The target was an HNH nuclease domain-containing protein from Dorea: MEEAEFPKCRIYLPTARKLQSRNIKIRYKTLRDVSNRFISRKDVRKYIFEQKGKKCYLCGSEKDLQIDHIISVYKGAKEMISCDIINSYGNLMPICRKCNAQKSVEEL

The starting antibody Fv, numbered sequentially along each chain, was: VH: QVQLQQPGAELVMPGASVKLSCKASGYTFTNSFMHWVKQRPGEGLEWIGEILTENGDTNDNQKFKGKATLTVDKSSSTAYMQLSSLTSEDSAVYYCARVLLDDDDLGAMDYWGQGTSVTVSS VL: DIQMTQSPSSLSASLGGKVTITCKASQDIGKQLAWYQHKPGKGPRLLIHYASTLQPGIPSRFSGSGSGRDYSFSISNLEPVDIATYYCLQYDDGDTFGAGTKLELK

A model of the two together, with the target as the first chain:
């Protein structure tokens, strides 16, 4: 395991203050923006797919793979879970576009 | 063009319920909170609550607990507020207003509907 | 609950003049304060958010300032179209409006 090489989700002080806002709207928007940028990074995607496989963790499909947060970003914002935990190696899994879309509908 | 369409008026009987609508267009409905605000004749603005349109989670003013129930219908981009057990105290104009999740510094309602005038009469 | 104390409740001022309205929060709200203009028959209009940031399209004769608990709103070079009721709103923890300030021109 190359855990010391997993990319870090770095946040600067102004963003860290927004993540501590008492206003859920500010926390959610901020954490979502940071998290979406993080999982879109080529190094993050490469690491996750190399270490966890190029297969959807729900159905095994190898098509149209994305990265899913097991603890959702919204739950992270609502419960004030740190960006480091939400964007940790352990919280990120490969998911296909179809399963990701279905998961979103079912949660609503 | 952003729009929040509300019915102009509702006439209702005491003790009844009414469900007010707010139909959104011109922006991504699910990327927002919808707020509801009350104004009685000759009085100021009073915040009722907010709902995350993506999942229906609410944060309500305690004063309106049991009186107002917020819901959304994502397929029609419409927010609803149901007012129950109507009395004359509920006669007011009710506004919907949005807060977008797109702008970093917005936490305030940046676009408002025209309001629905609710009249409770026997 | 955060309380907002808005002063004054009403104002009369001359065309071309300047008025100042204040809001005091019951606790520090971190500049999460907005100012609204409300005219009869219309929805409220957001003028200023984050205490001092003008919304696009709002004339620079409108201004806001403050921090912590104490906030001010001013209109300079008053015009007839400024006849309205003005409200502050805190949005730090829930949402709370001030009681409003009714502006009339002399």
């Amino acid at each position: 395991m190359e855990e010391a090489e997993f990319p870090k989700c770095r946040i600067y002080l102004p963003t860290a203050r927004k993540l501590q806002s008492r206003n859920i709207k500010i926390r959610y928007k901020t954490l979502r923006d940071v998290s979406n940028r993080f999982i879109s990074r080529k190094d993050v995607r490469k690491y996750i797919f190399e270490q966890k496989g190029k297969k959807c963790y729900l159905c095994g499909s190898e098509k149209d793979l994305q990265i899913d947060h097991i603890i959702s970003v919204y739950k992270g914002a609502k419960e004030m879970i740190s960006c480091d935990i939400i964007n940790s190696y352990g919280n990120l899994m490969p998911i296909c576009r179809k399963c990701n879309a279905q998961k979103s509908v079912e949660e609503l | 063009q952003v729009q929040l369409q509300q019915p102009g008026a509702e006439l209702v009987m005491p003790g009844a319920s009414v469900k007010l609508s707010c139909k959104a267009s011109g922006y991504t409905f699910t990327n927002s909170f919808m707020h509801w605000v009350k104004q009685r004749p000759g009085e100021g603005l009073e915040w009722i609550g907010e709902i995350l349109t993506e999942n229906g989670d609410t944060n309500d003013n305690q004063k309106f607990k049991g009186k107002a129930t917020l819901t959304v219908d994502k397929s029609s981009s419409t927010a609803y507020m149901q007012l129950s057990s109507l009395t004359s105290e509920d006669s007011a104009v009710y506004y919907c207003a949005r807060v977008l999740l797109d702008d970093d510094d917005l936490g305030a309602m940046d676009y408002w509907g025209q309001g629905t005038s609710v009249t409770v009469s026997s | 609950d955060i309380q907002m104390t808005q002063s004054p409740s009403s104002l009369s001022a001359s065309l071309g003049g300047k008025v100042t309205i204040t809001c005091k929060a019951s606790q520090d709200i971190g500049k999460q304060l907005a100012w609204y203009q409300h005219k009869p028959g219309k929805g409220p209009r957001l003028l200023i958010h984050y205490a001092s940031t003008l919304q696009p399209g709002i004339p620079s004769r409108f201004s806001g300032s403050g921090s912590g608990r104490d906030y001010s709103f001013s209109i300079s070079n008053l015009e007839p179209v400024d006849i309205a009721t003005y409200y502050c709103l805190q949005y730090d923890d829930g949402d709370t409006f001030g009681a409003g300030t009714k502006l009339e021109l002399k």

Every structure and every change in binding here was computed, not measured.

## Candidate 1

We began with heavy-chain L52I/E54P/L101V. In CDR-H2, L52 lay against target Y28 and Y74, and E54 hydrogen-bonded to Y28. In CDR-H3, L101 touched Y28, and its backbone bonded to target R32.

With these mutations tried, binding dropped, per the model. No reliable pose emerged, but all three changed neighbors of Y28, so the fit around that ring may have suffered.

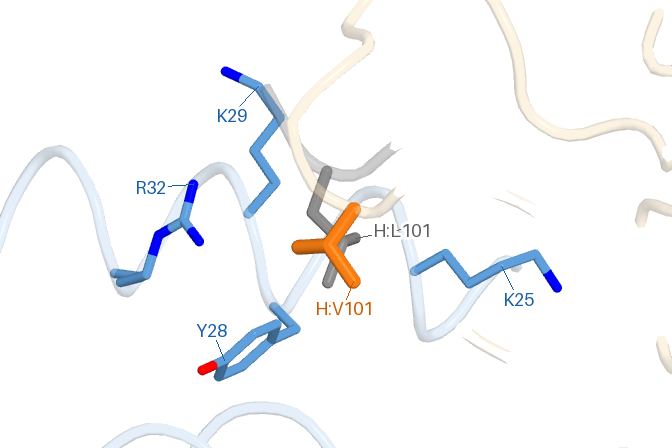
Heavy-chain L101V near target Y28 and R32, with the old side chain gray, the new one orange and target residues blue. Dashes in these pictures mark polar contacts in a single prediction; some don't hold up in repeat predictions, and the text doesn't count them.

## Candidate 2

Next came heavy-chain E50T/L101Y/D105Y. E50 formed a salt bridge with target K25, D105 formed one with K18, and L101 sat on Y28.

The target was predicted to find this a looser partner. The pose was uncertain, though removing acids that faced lysines was a plausible cost.

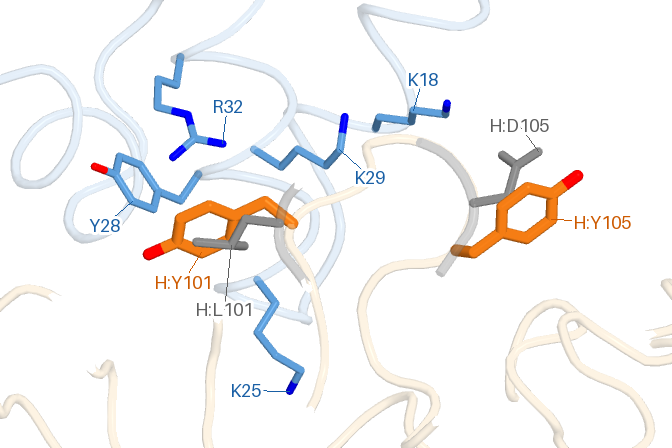
Heavy-chain L101Y/D105Y, overlaid on the parent pose, near target K18 and Y28.

## Candidate 3

Heavy-chain E54I/L101E/D102Y altered E54 and L101, both neighbors of target Y28, and D102, whose backbone bonded to target K29.

When introduced, these mutations impaired predicted binding. The model could not place the antibody with confidence. Isoleucine could not supply glutamate's side-chain hydrogen bond, and a charge at 101 may have suited the aromatic surface poorly.

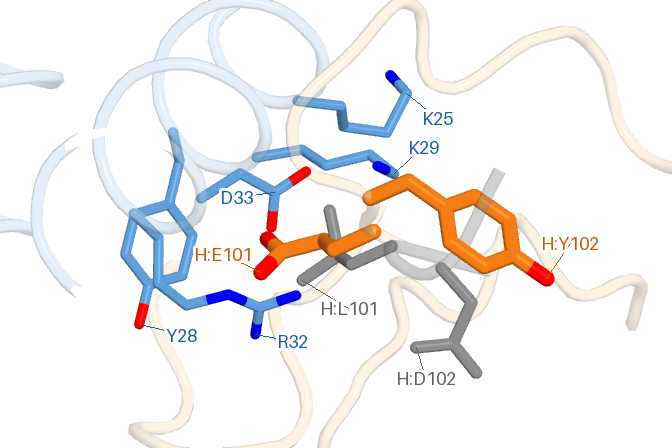
Heavy-chain L101E/D102Y, overlaid on the parent pose, near target Y28, K29 and R32.

## Candidate 4

Here heavy-chain D57E/G107Y joined light-chain I29W. D57, in CDR-H2, packed and hydrogen-bonded with target Y74 and paired with K78. G107, in CDR-H3, only grazed target N23 and K25, while I29 made no lasting contact.

Given these mutations, the antibody was expected to bind far better, and this became the parent sequence. E57 kept against Y74 and reached target S72 with a hydrogen bond. Y107 covered target K25, I26 and K29, while W29 merely brushed R22. Longer reach and added packing probably helped, though no mutation was tested alone.

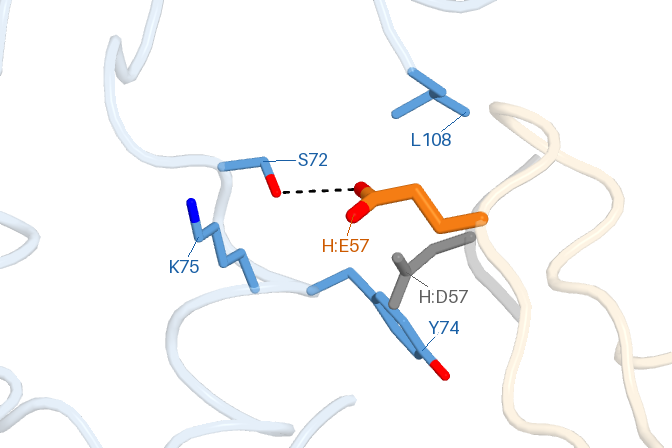
Heavy-chain D57E, with the old binder overlaid on the new pose, near target S72 and Y74.

## Candidate 5

We then saw heavy-chain N31D/L52I with light-chain D28Y. N31, in CDR-H1, hydrogen-bonded to target R32, L52 touched Y28 and Y74, and the backbone of D28 bonded to R22.

By the model's reckoning, this variant bound far more weakly than the parent sequence. D31 gained a salt bridge to R32, and the other two positions kept their contacts. However, heavy-chain E54 swung from target Y28 to R32, D103 replaced D104 at target K29, and T58 lost its backbone bond to target K78. The new salt bridges apparently failed to compensate.

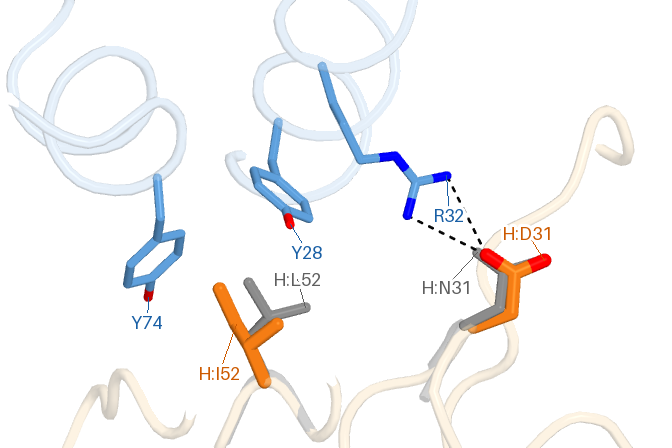
Heavy-chain N31D/L52I near target Y28, R32 and Y74.

## Candidate 6

Heavy-chain L101M came with light-chain W29T/Y91T. L101 rested on target Y28, W29 skimmed R22, and the backbone of Y91, in CDR-L3, bonded to N23.

With this set tried, modelled binding fell sharply. Those contacts survived, but packing was lost between heavy-chain Y107 and target K29, and between light-chain D93 and target R22. The lost aromatics may have been supporting neighboring loops.

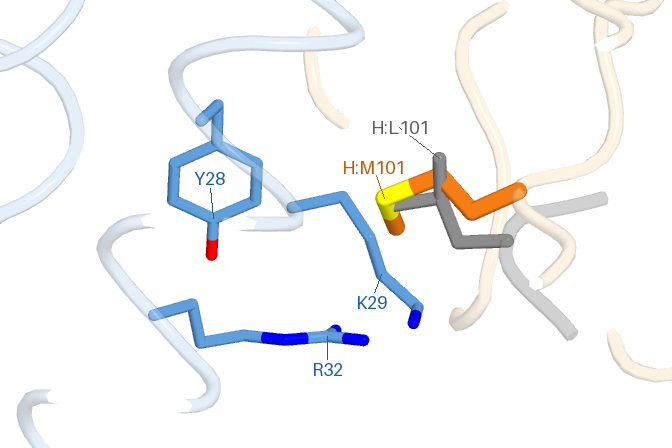
Heavy-chain L101M near target Y28, K29 and R32.

## Candidate 7

This candidate paired heavy-chain N59S with light-chain D95A. N59 lightly touched target I24, Y74 and K78, while D95 formed a salt bridge with K25.

The target was predicted to find it a much looser partner. No dependable pose resulted. Removing an acid from K25 without a replacement was the likelier cause.

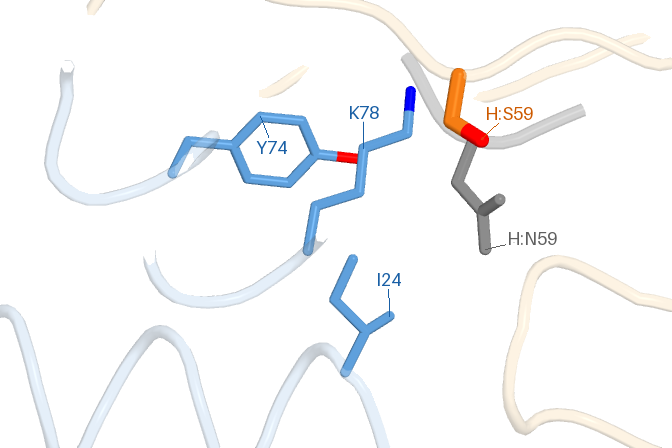
Heavy-chain N59S near target I24, Y74 and K78.

## Candidate 8

Heavy-chain L101Y returned, now with light-chain Q32K. L101 lay on target Y28, and Q32, in CDR-L1, hydrogen-bonded to N23.

Once introduced, the pair severely impaired predicted binding, leaving the pose unresolved. Tyrosine may have crowded Y28, or the lysine may have been repelled by this basic surface.

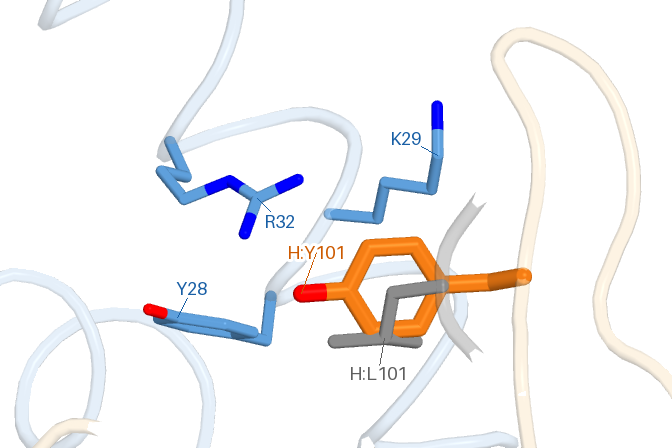
Heavy-chain L101Y, overlaid on the parent pose, near target Y28, K29 and R32.

## Candidate 9

Heavy-chain H35L/Y107A changed H35, a CDR-H1 residue just within reach of target K25, and Y107, which covered K25, I26 and K29.

Given both, the antibody was expected to bind about as before, and the parent sequence stayed. A107 made no stable contact, while L35 packed against K25. Either that packing offset the loss, or the ring mattered less than its contacts suggested.

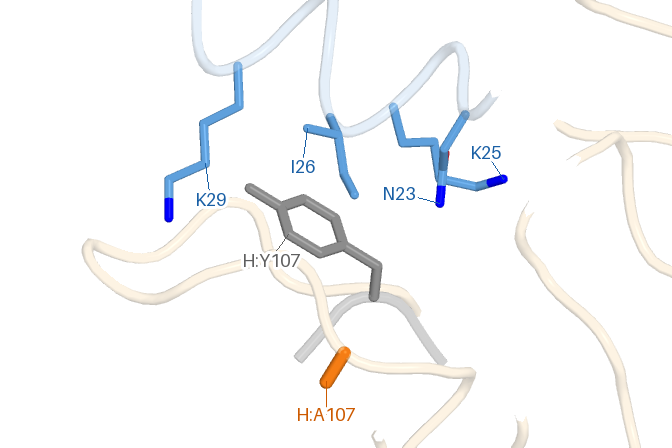
Heavy-chain Y107A near target K25, I26 and K29.

## Candidate 10

Next were heavy-chain F33S and light-chain D92N. F33 nestled against target K25, Y28 and Y74. D92 packed and formed a salt bridge with target R22, and bonded to N23 backbone to backbone.

By the model's reckoning, this was a far weaker binder than the parent sequence. Its pose was unreliable, but losing a central ring and a paired charge together could explain the fall.

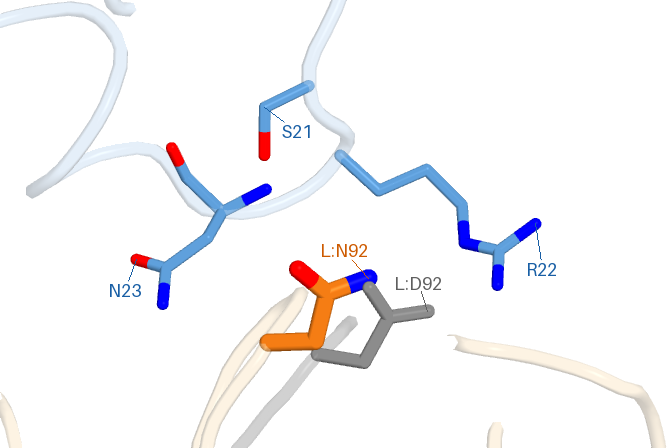
Light-chain D92N, overlaid on the parent pose, near target R22 and N23.

## Candidate 11

Heavy-chain H35D/T58S revisited H35, at the edge of target K25, and changed T58, whose backbone bonded to K78.

With these tried, binding rose, per the model, giving a new parent sequence. D35 formed a salt bridge with K25 as light-chain D95 lost its own, and S58 kept the backbone bond. Heavy-chain E50, N59 and L101 gained contacts with target Y74, K78 and R32 respectively, while light-chain Q32 lost its bond to N23. A better-placed acid at K25 was a plausible reason, although S58 may have contributed.

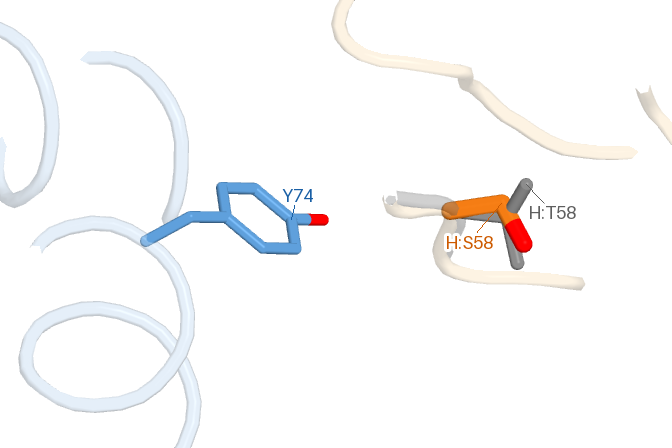
Heavy-chain T58S near target Y74.

## Candidate 12

Heavy-chain E57D/Y107G restored two starting residues. E57 touched target S72 and Y74, and Y107 spanned K25, I26 and K29.

The target was predicted to find this a much looser partner, and no trustworthy pose appeared. Since candidate 9 had tolerated alanine at 107 alongside L35, the shorter acid or glycine's flexibility may have mattered as well as the missing ring.

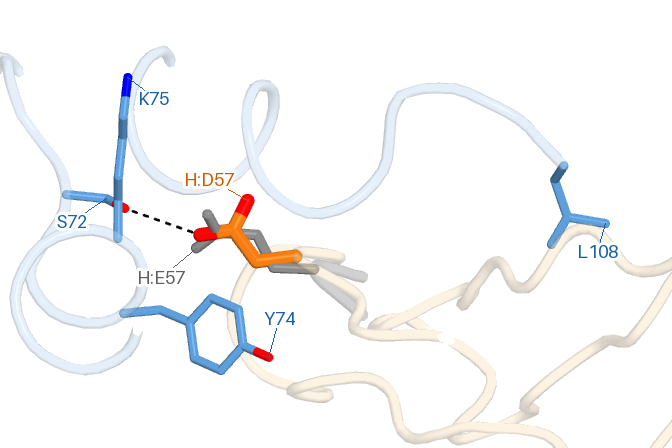
Heavy-chain E57D near target S72 and Y74.

## Candidate 13

In heavy-chain S58I/D104E/Y107H, the original S58 bonded through its backbone to target K78. D104 paired with target K29 but lay near the like-charged D33, and Y107 covered K25, I26 and K29.

When introduced, these mutations greatly impaired predicted binding. Without a credible pose, the cause stayed unclear, though histidine offered a more polar cover for I26.

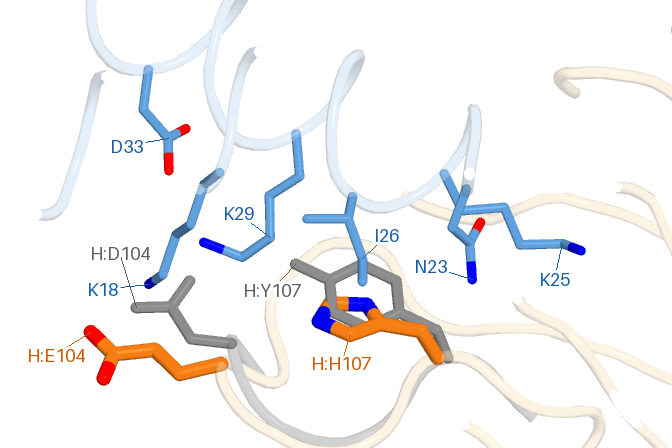
Heavy-chain D104E/Y107H near target I26, K29 and D33.

## Candidate 14

Heavy-chain F33A/L101P came with light-chain Y91V. F33 touched target K25, Y28 and Y74. L101 touched Y28 and K29 and bonded through its backbone to R32, as Y91 did to N23.

Given these, the antibody was expected to bind far worse, and its placement was uncertain. Two aromatic rings were gone, and proline may have distorted CDR-H3.

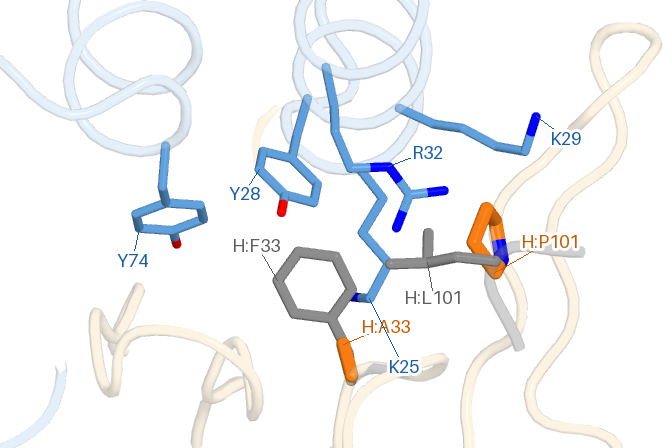
Heavy-chain F33A/L101P, overlaid on the parent pose, near target K25, Y28 and Y74.

## Candidate 15

Then came heavy-chain N31I/E57N/D102E. N31 hydrogen-bonded to target R32, E57 engaged S72 and Y74, and D102 only grazed K29.

By the model's reckoning, this variant was a weaker binder than the parent sequence. I31 lost contact, N57 kept Y74 but not S72, and E102 added nothing. Heavy-chain E50 lost its bond to Y74, and N55 and N59 their packing on target S104 and K78. A loosened CDR-H2 may have compounded the lost bond to R32.

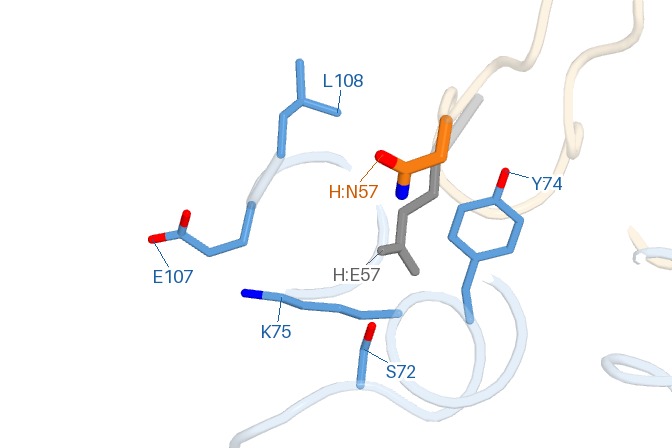
Heavy-chain E57N near target S72 and Y74.

## Candidate 16

Heavy-chain E57D/Y107G reappeared with light-chain Q32W. E57 met target S72 and Y74, Y107 covered K25, I26 and K29, and Q32 skimmed N23 and I26.

With this combination tried, modelled binding dropped steeply. D57 engaged Y74 and K78, G107 made only glancing contact, and W32 packed against target K18 and I26. Light-chain D93 and D95 gained salt bridges, but heavy-chain F33 and E50 lost contacts with Y74. The gains apparently could not replace the heavy-chain fit.

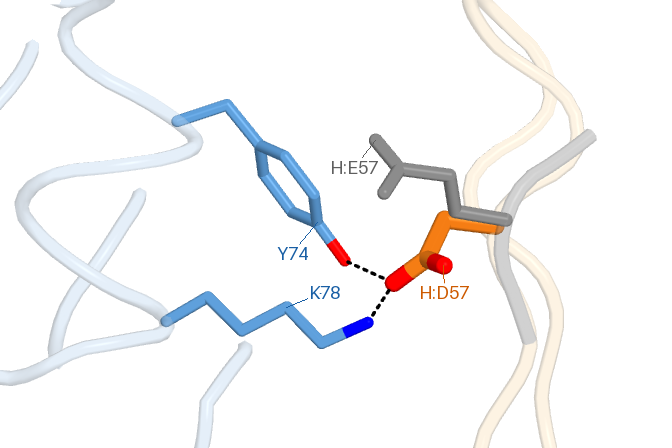
Heavy-chain E57D, with the old binder overlaid on the new pose, near target Y74 and K78.

## Candidate 17

Heavy-chain N59S/Y107F joined light-chain D93L. N59 lay against target K78, Y107 against K25, I26 and K29, and D93 against R22.

The target was predicted to find this a tighter partner, and it became the parent sequence. S59 hydrogen-bonded to target Y74, F107 and L93 preserved the packing, and light-chain Q27 gained a bond to R22. The added bonds may have helped, and the hydroxyl at 107 seemed dispensable. Serine's presence here also cast more suspicion on D95A in candidate 7.

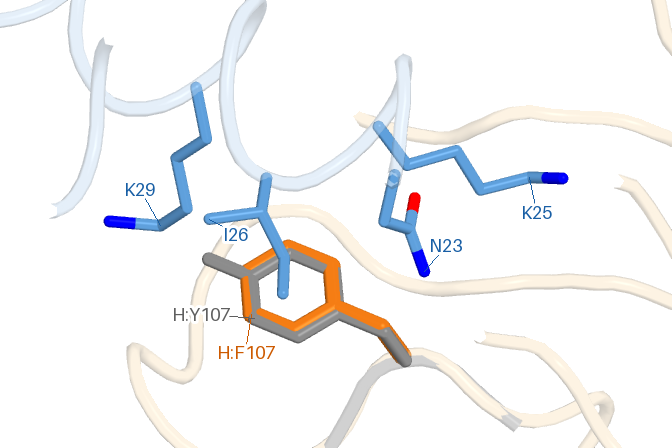
Heavy-chain Y107F near target K25, I26 and K29.

## What the predictions favored

Candidate 17 was the best overall, with a confidently modelled interface and far better predicted binding than the start. It carried heavy-chain H35D/D57E/T58S/N59S/G107F and light-chain I29W/D93L: VH: QVQLQQPGAELVMPGASVKLSCKASGYTFTNSFMDWVKQRPGEGLEWIGEILTENGESSDNQKFKGKATLTVDKSSSTAYMQLSSLTSEDSAVYYCARVLLDDDDLFAMDYWGQGTSVTVSS VL: DIQMTQSPSSLSASLGGKVTITCKASQDWGKQLAWYQHKPGKGPRLLIHYASTLQPGIPSRFSGSGSGRDYSFSISNLEPVDIATYYCLQYDLGDTFGAGTKLELK

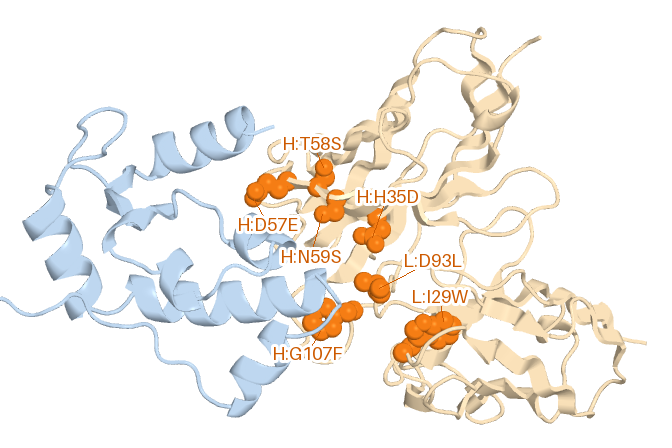
The final complex, with the target pale blue, the binder pale orange and side chains that differ from the start as orange spheres.

The predictions favored well-placed acids facing a basic target: heavy-chain D35 and E50 at the helical K25, heavy-chain D104 at K29, and light-chain D92 at the loop residue R22. They also favored nonpolar packing, with heavy-chain F33, L52 and L101 around target Y28 and Y74, and a ring at heavy-chain 107 over K25, I26 and K29, although alanine there was tolerated alongside L35.

Hydrogen bonds completed the fit, from heavy-chain N31 to target R32, E54 to Y28, the long E57 to S72 and the small S59 to Y74. Light-chain backbone atoms at 28, 91 and 92 held target R22 and N23.

Because mutations came in groups, the warnings applied to combinations. The predictions disfavored those that shrank heavy-chain F33, replaced L101, shortened E57, or removed an acid from target K25 without supplying another. Extra salt bridges did not rescue designs that disturbed the contacts around target Y28 and Y74.